Scientist: The target is a bacterial GFA family protein: MALPKDAITGGCQCGAVRYALEPKPYKIYVCHCLECQKQSASAFGLSMPLKFEDLALEGETAEYVRSTDSGARTRCIFCRQCGTRLYHRSDRSPEFVTIKAGTLDETHSIKPVAHIWVSRKQPWVVLDDDVPAYASQPPDLKGWRDELIGNSGRDK
The starting antibody Fv, with each chain numbered sequentially, is: VH: EVQLVESGGGLVQPGGSLRLSCAASGFTINDYGIHWVRQAPGKGLEWVARIYAKDDQIRYADSVKGRFTISADTSKNTAYLQMNSLRAEDTAVYYCAKEEFYDDYSYVDVWGQGTLVTVSS VL: DIQMTQSPSSLSASVGDRVTITCRASQDIIRDGDDNLAWYQQKPGKAPKLLIYWIDNLQSGVPSRFSGSGSGTDFTLTISSLQPEDFATYYCQQHHNMILTFGQGTKVEIK

Computed backbone of the complex, before any changes:
Amino acid sequence: MALPKDAITGGCQCGAVRYALEPKPYKIYVCHCLECQKQSASAFGLSMPLKFEDLALEGETAEYVRSTDSGARTRCIFCRQCGTRLYHRSDRSPEFVTIKAGTLDETHSIKPVAHIWVSRKQPWVVLDDDVPAYASQPPDLKGWRDELIGNSGRDK
Amino acid sequence: EVQLVESGGGLVQPGGSLRLSCAASGFTINDYGIHWVRQAPGKGLEWVARIYAKDDQIRYADSVKGRFTISADTSKNTAYLQMNSLRAEDTAVYYCAKEEFYDDYSYVDVWGQGTLVTVSS
Amino acid sequence: DIQMTQSPSSLSASVGDRVTITCRASQDIIRDGDDNLAWYQQKPGKAPKLLIYWIDNLQSGVPSRFSGSGSGTDFTLTISSLQPEDFATYYCQQHHNMILTFGQGTKVEIK
Repeated sequence: MALPKDAITGGCQCGAVRYALEPKPYKIYVCHCLECQKQSASAFGLSMPLKFEDLALEGETAEYVRSTDSGARTRCIFCRQCGTRLYHRSDRSPEFVTIKAGTLDETHSIKPVAHIWVSRKQPWVVLDDDVPAYASQPPDLKGWRDELIGNSGRDK
Repeated sequence: EVQLVESGGGLVQPGGSLRLSCAASGFTINDYGIHWVRQAPGKGLEWVARIYAKDDQIRYADSVKGRFTISADTSKNTAYLQMNSLRAEDTAVYYCAKEEFYDDYSYVDVWGQGTLVTVSS
Repeated sequence: DIQMTQSPSSLSASVGDRVTITCRASQDIIRDGDDNLAWYQQKPGKAPKLLIYWIDNLQSGVPSRFSGSGSGTDFTLTISSLQPEDFATYYCQQHHNMILTFGQGTKVEIK
């Protein structure tokens, strides 16, 4: 598979699933909610939202479909072989996906732009004072998410 | 601007029927959840029914199942509550309300002014 | 299902007081960390008005003296300094699996 020279890449633990992203300045946030704790099997999740059209993925995946309070169905995609959770995609906004940023090949340069759901944060986790933290969601959730994906600044 | 306007309320005998309308403006009804919520005189709020017409997602409170039917006509941008076999305890102001979505998350953000239904002999 | 119990059922307060209203769910129904709990204000003869959604998100146009908090089964609406226009009935509301459940209401009256 030929990749763009500056593509951002990642994959599952076993290597059977690989992905490449369009080379854009993606933003990453930390979610402390209980669902993200279960999804990550850890203290929090690292979320990187992007347009589905910017994701190129190869390898066999499986899904877990979750029903939500709004009635939306959220598809949680994982490697069929090793179970690594790769991204999720809501039926309410199928043009977008959220990558689990721990699956990126380069993780040392990750600098999250926000913490959300800190009301559920495990007490031992210490937050950087310079990064915004929200008890649940940011005040303008739709606008905040658009800024993370670059929708509001795309045509400048 | 986003608005909901209820109509169709009135006086009806027990066992009778009424159809309430919830006319939407400023948004496309098909893209959002629409709820009916009622309030008996001097009482609190009681959820009645929900429709999200785009996905055919409908729910009813147990107190109205089998008697009330919620529907939507996308071409008229209007939701309806057909109320059959009305009882005295159905006497209330009926509100319709809009449910805003963002993927898994939602909240009810806009309410109509309500229409009064009185079920009395 | 879920039952939402507000406390107190009514209270009397003076302008400038700090007012706290609590809401308790009959069971812990936290999914995705998105506790879908809202607070509404209703004045006589008027439709309910959304104050707070998702526990602590203030609706646009609502004064900053209103705040929400809580987790699990216990939630709180706080008015930091009560104003004359705040005398009203307040409702909490849980949204779970497309169903809304309201608390019975808390009437805030002039002392």
All structures and binding outcomes here come from computed predictions, not measurements.

How does a candidate with L:Y53→T/L:D56→M fare?

Colleague: It ranks far lower. In the starting light chain, framework residue L:Y53 grazes target P139, and L:D56 in CDR-L2 hydrogen-bonds to target S136. Methionine cannot keep that bond, but the candidate has no reliable pose, and neither mutation can be blamed individually.

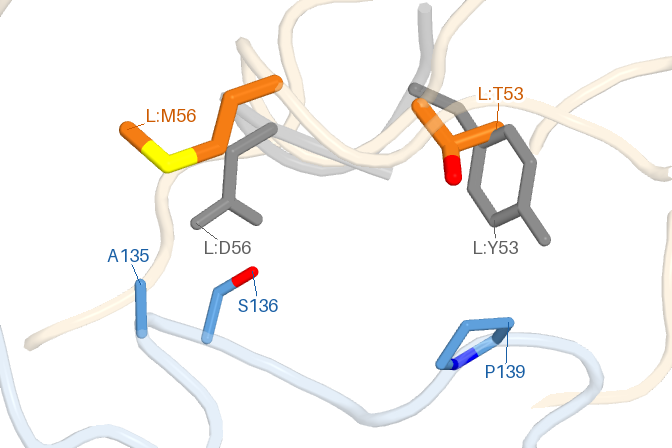
L:Y53→T/L:D56→M near target A135, S136 and P139, with old side chains gray, new ones orange and target residues blue. In every panel, a dashed line is a polar contact in that particular model; the discussion ignores those that don't recur across predictions.

Scientist: What about L:D32→S in CDR-L1?

Colleague: Predicted affinity is about the same. The aspartate lies against target E35, another acid, while serine makes no lasting contact. Any relief from repulsion may be offset by the lost packing.

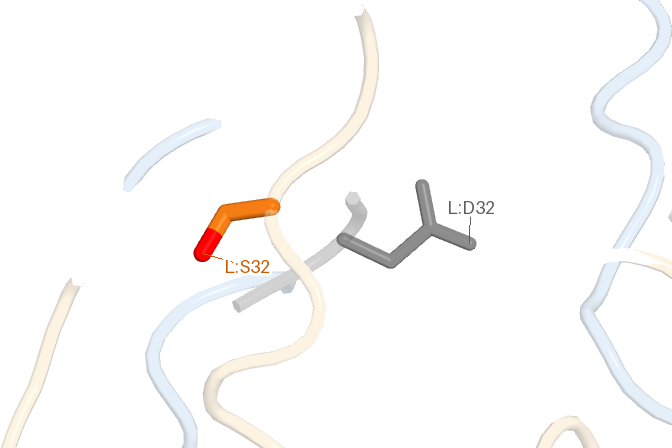
L:D32→S, with the old binder overlaid on the new pose and no target residue close enough to draw.

Scientist: And L:N57→H in CDR-L2?

Colleague: The ranking hardly moves. Histidine keeps asparagine's hydrogen bond to target S136, and also rests against Q137 and P138, bonding to their backbone. Those extra contacts bring no clear predicted gain.

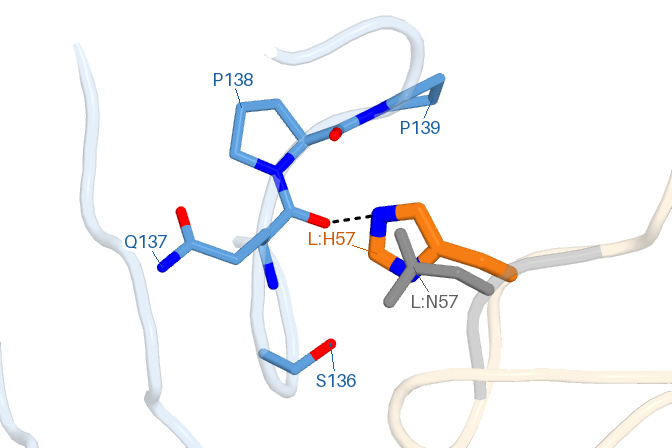
L:N57→H beside target S136, Q137, P138 and P139.

Scientist: What happens with H:Y102→K/L:D34→E?

Colleague: Predicted affinity is much lower, and the placement is uncertain. H:Y102 in CDR-H3 lies against target L141 and R145, hydrogen-bonding to the arginine. Lysine would trade that ring for a positive charge beside R145, while L:E34 would preserve CDR-L1's like-charge pairing with target D69. Either could contribute.

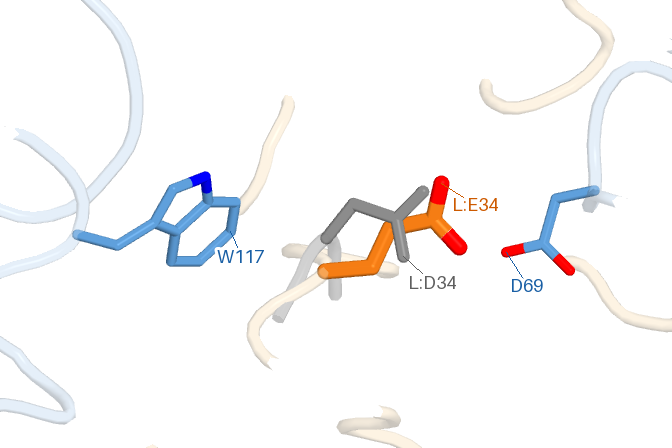
L:D34→E near target D69 and W117, overlaid on the earlier pose.

Scientist: How does H:R50→W do?

Colleague: It ranks far below the current lead, still the starting design. This CDR-H2 arginine hydrogen-bonds to the backbone of target S70, despite sitting near positively charged R92. Tryptophan yields no dependable pose; perhaps its bulky, rigid rings don't fit.

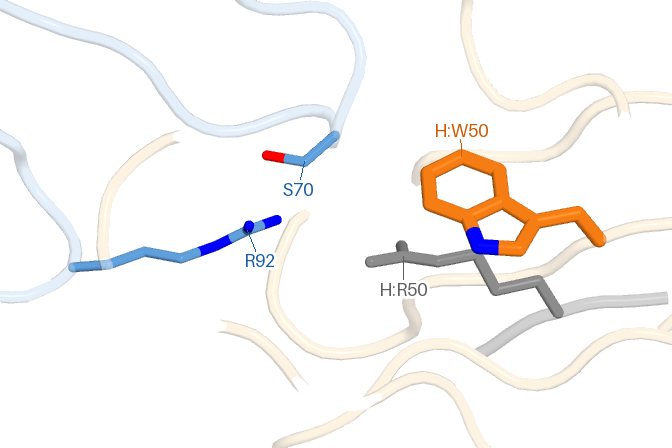
H:R50→W with target S70 and R92.

Scientist: And H:D104→L/L:M98→Y?

Colleague: Predicted affinity drops sharply, with no trustworthy pose. H:D104 in CDR-H3 forms a salt bridge with target R66, hydrogen-bonds to T74 and touches T68. L:M98 in CDR-L3 pairs backbones with target D69 and leans on G71. Leucine cannot supply those polar side-chain bonds, and tyrosine might crowd its site, but their effects aren't separated.

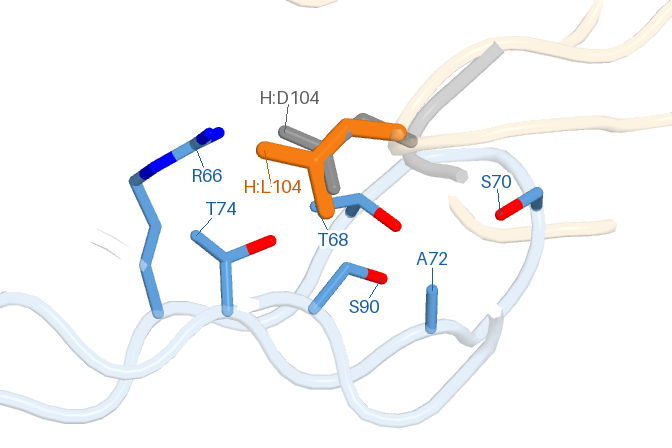
H:D104→L among target R66, T68, S70, A72, T74 and S90, overlaid on the earlier pose.

Scientist: What does L:D34→M do?

Colleague: It ranks about level with the current lead. The like-charge pairing with target D69 disappears, but methionine finds no stable partner. Meanwhile H:D104 gains hydrogen bonds to target T68 and S90, and other CDR-H3 residues lose contact with S70, possibly balancing out.

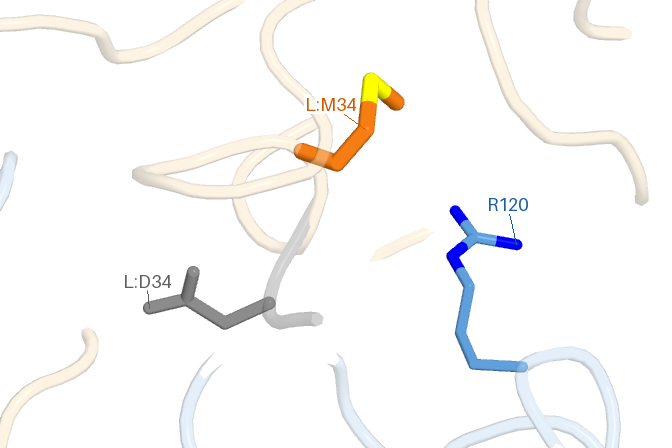
L:D34→M near target R120, with the old binder overlaid on the new pose.

Scientist: How about L:I30→R in CDR-L1?

Colleague: Predicted affinity is essentially unchanged. Isoleucine only brushes target L34 and R120, and arginine holds no consistent contact, so little seems at stake in this pose.

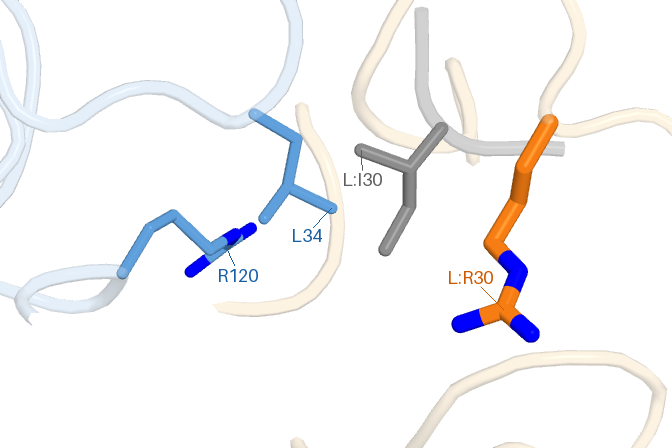
L:I30→R near target L34 and R120.

Scientist: And its neighbors, L:R31→Q/L:D32→N?

Colleague: That candidate ranks about the same. Position L:31 has no firm contact either way, and L:N32 merely skims target L34 and E35. As with serine, removing the charge beside E35 brings no evident benefit.

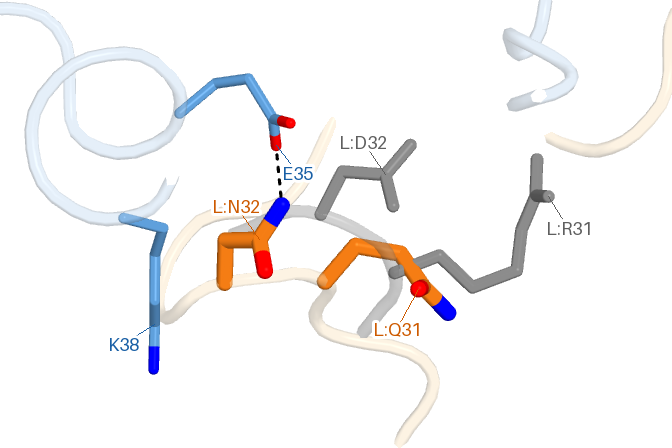
L:R31→Q/L:D32→N near target E35 and K38, with the old binder overlaid on the new pose.

Scientist: What about L:Y53→M?

Colleague: Predicted affinity is higher, making this the current lead. Tyrosine's faint contact with target P139 becomes an equally faint one with S136, which explains little. Elsewhere, H:D55 gains a salt bridge to target R92, and L:N36 and L:W54 gain hydrogen bonds to D69 and R120, while CDR-H3 loses those to S70, S93 and T74. The flexible methionine may help indirectly, by letting the loops resettle.

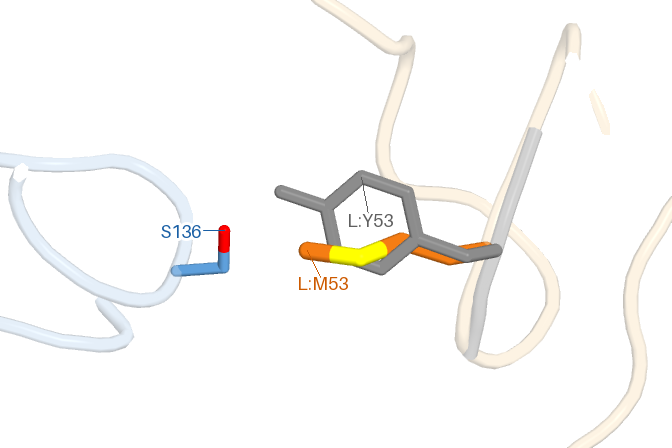
L:Y53→M near target S136, with the old binder overlaid on the new pose.

Scientist: On that background, what does H:D55→E do?

Colleague: It ranks higher and is carried forward. This CDR-H2 residue keeps its salt bridge to target R92 and now also nestles against it, while L:N97 gains a backbone hydrogen bond to target D69. Glutamate's extra methylene plausibly gives the charge a more comfortable reach.

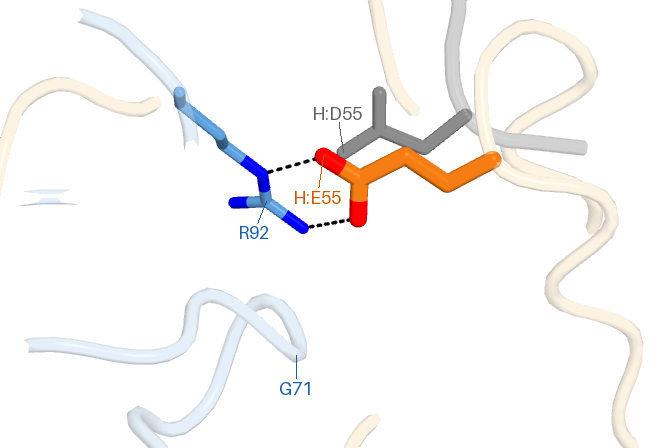
H:D55→E beside target G71 and R92.

Scientist: How does H:D103→G fare?

Colleague: Predicted affinity is lower, so the current lead stays. The CDR-H3 aspartate forms a salt bridge with target R145, whereas glycine only grazes R92 and R145. The pose shifts, and H:Q57 loses its hydrogen bond to R92. Leaving R145 without its acidic partner is a likely cost.

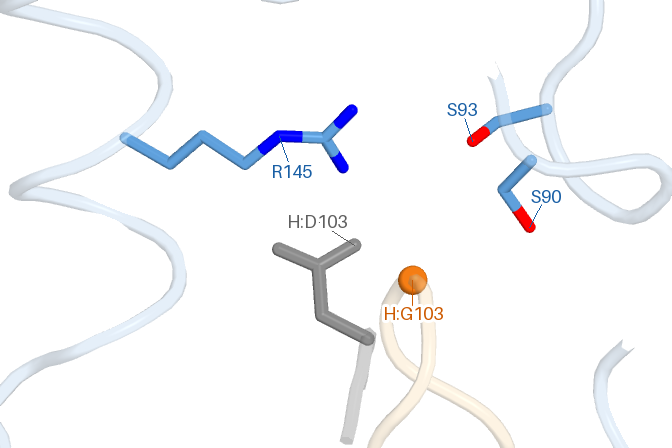
H:D103→G near target S90, S93 and R145.

Scientist: And H:D103→G/L:G33→E?

Colleague: The pair ranks higher and becomes the current lead. H:G103 again makes only glancing contacts, and the pose shifts. In CDR-L1, L:G33 has no regular partner, but glutamate fits against target Y29, C31 and I116, hydrogen-bonds to Y29, makes backbone hydrogen bonds with W117 and Q137, and takes over the salt bridge to R145.

Since H:D103→G alone ranks lower, L:G33→E earns the credit in this background, probably by satisfying R145 from a better-packed site. Whether it needs the glycine is unknown.

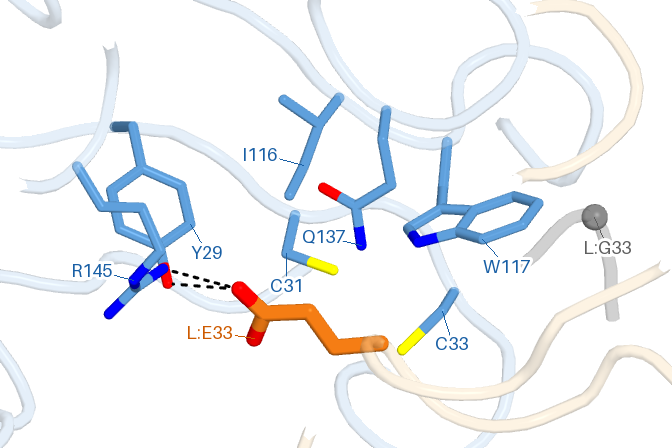
L:G33→E among target Y29, C31, C33, I116, W117, Q137 and R145, with the old binder overlaid on the new pose.

Scientist: What happens with H:R50→H?

Colleague: Predicted affinity holds about steady, and the current lead keeps arginine. Histidine gives up both the bond to target S70's backbone and the like-charge pairing with R92, while H:Q57 regains its bond to R92. Arginine therefore looks dispensable here, suggesting that tryptophan's problem is size, although the backgrounds differ.

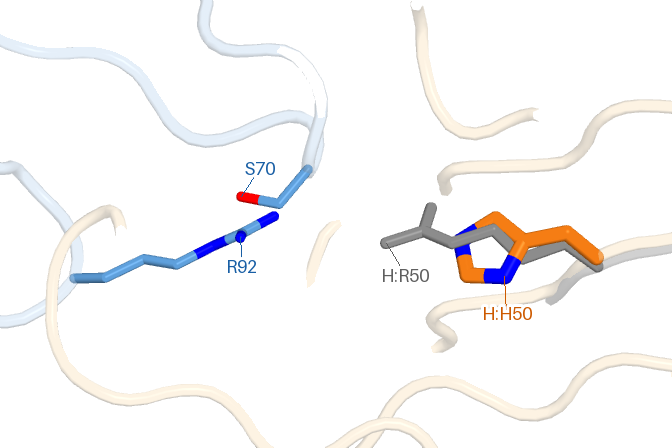
H:R50→H with target S70 and R92.

Scientist: And L:D56→E?

Colleague: It ranks lower. Glutamate retains the hydrogen bond to target S136 and adds bonds to the backbone of A135 and S136, so the contacts don't explain the decline. The shorter side chain may simply sit with less strain.

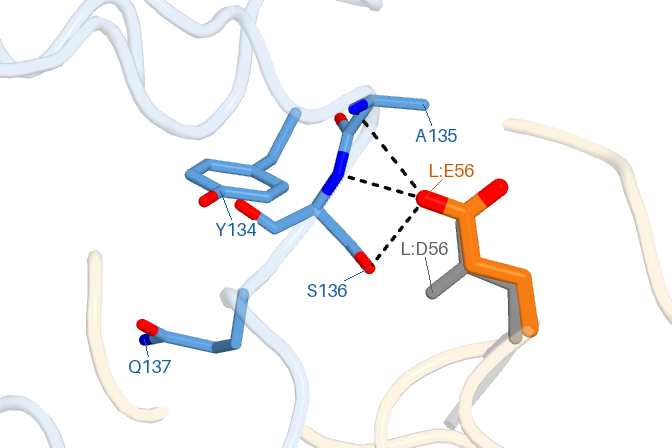
L:D56→E beside target Y134, A135, S136 and Q137.

Scientist: How about H:A53→T/L:H95→M?

Colleague: Predicted affinity is higher, and both mutations are kept. H:53 in CDR-H2 stays without a lasting target contact. In CDR-L3, histidine touches target S70, while methionine lies along both D69 and S70. H:D104 gains contact with target A72, as H:Y52 loses R92 and H:F101 loses S70. Methionine's broader fit could explain the gain, but neither mutation is tested alone.

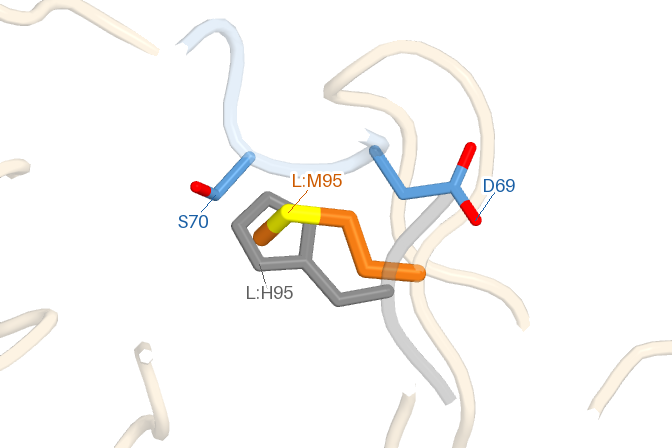
L:H95→M beside target D69 and S70.

Scientist: Which design is best overall?

Colleague: That candidate, which ranks far above the start and has a confidently predicted interface. It carries H:A53→T/H:D55→E/H:D103→G/L:G33→E/L:Y53→M/L:H95→M.
Its sequence is: VH: EVQLVESGGGLVQPGGSLRLSCAASGFTINDYGIHWVRQAPGKGLEWVARIYTKEDQIRYADSVKGRFTISADTSKNTAYLQMNSLRAEDTAVYYCAKEEFYGDYSYVDVWGQGTLVTVSS VL: DIQMTQSPSSLSASVGDRVTITCRASQDIIRDEDDNLAWYQQKPGKAPKLLIMWIDNLQSGVPSRFSGSGSGTDFTLTISSLQPEDFATYYCQQMHNMILTFGQGTKVEIK

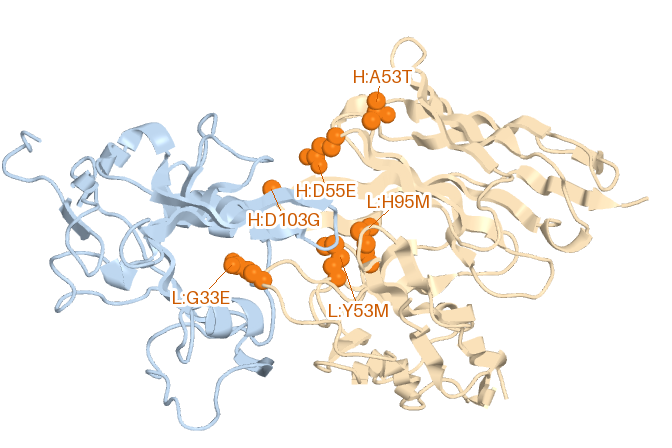
The final complex, with the target pale blue, the binder pale orange and side chains that differ from the start as orange spheres.

Scientist: So what does this target want from a binder?

Colleague: The predictions favor acids placed to meet its arginines: glutamate at H:55 for R92, and glutamate at L:33 for R145 and the site lined by Y29, C31 and I116. They also favor close cover of the target's D69–G71 loop, supplied by L:M95, L:H96, L:N97 and L:M98 through packing and hydrogen bonds, many involving backbone.

The best model retains small, polar H:D104 by target T74 and S90, and aromatic H:Y102, H:Y105 and L:W54 against the surface around Q137, L141 and R145, though their individual worth is untested. Short L:D56 is preferred beside S136, and methionine beats tyrosine at L:53, apparently indirectly.

The predictions argue against tryptophan at H:50, glutamate at L:56, and removing R145's acidic partner without a replacement. Merely neutralizing L:D32 or L:D34 brings no predicted gain, and extra hydrogen bonds from CDR-L2 don't ensure one.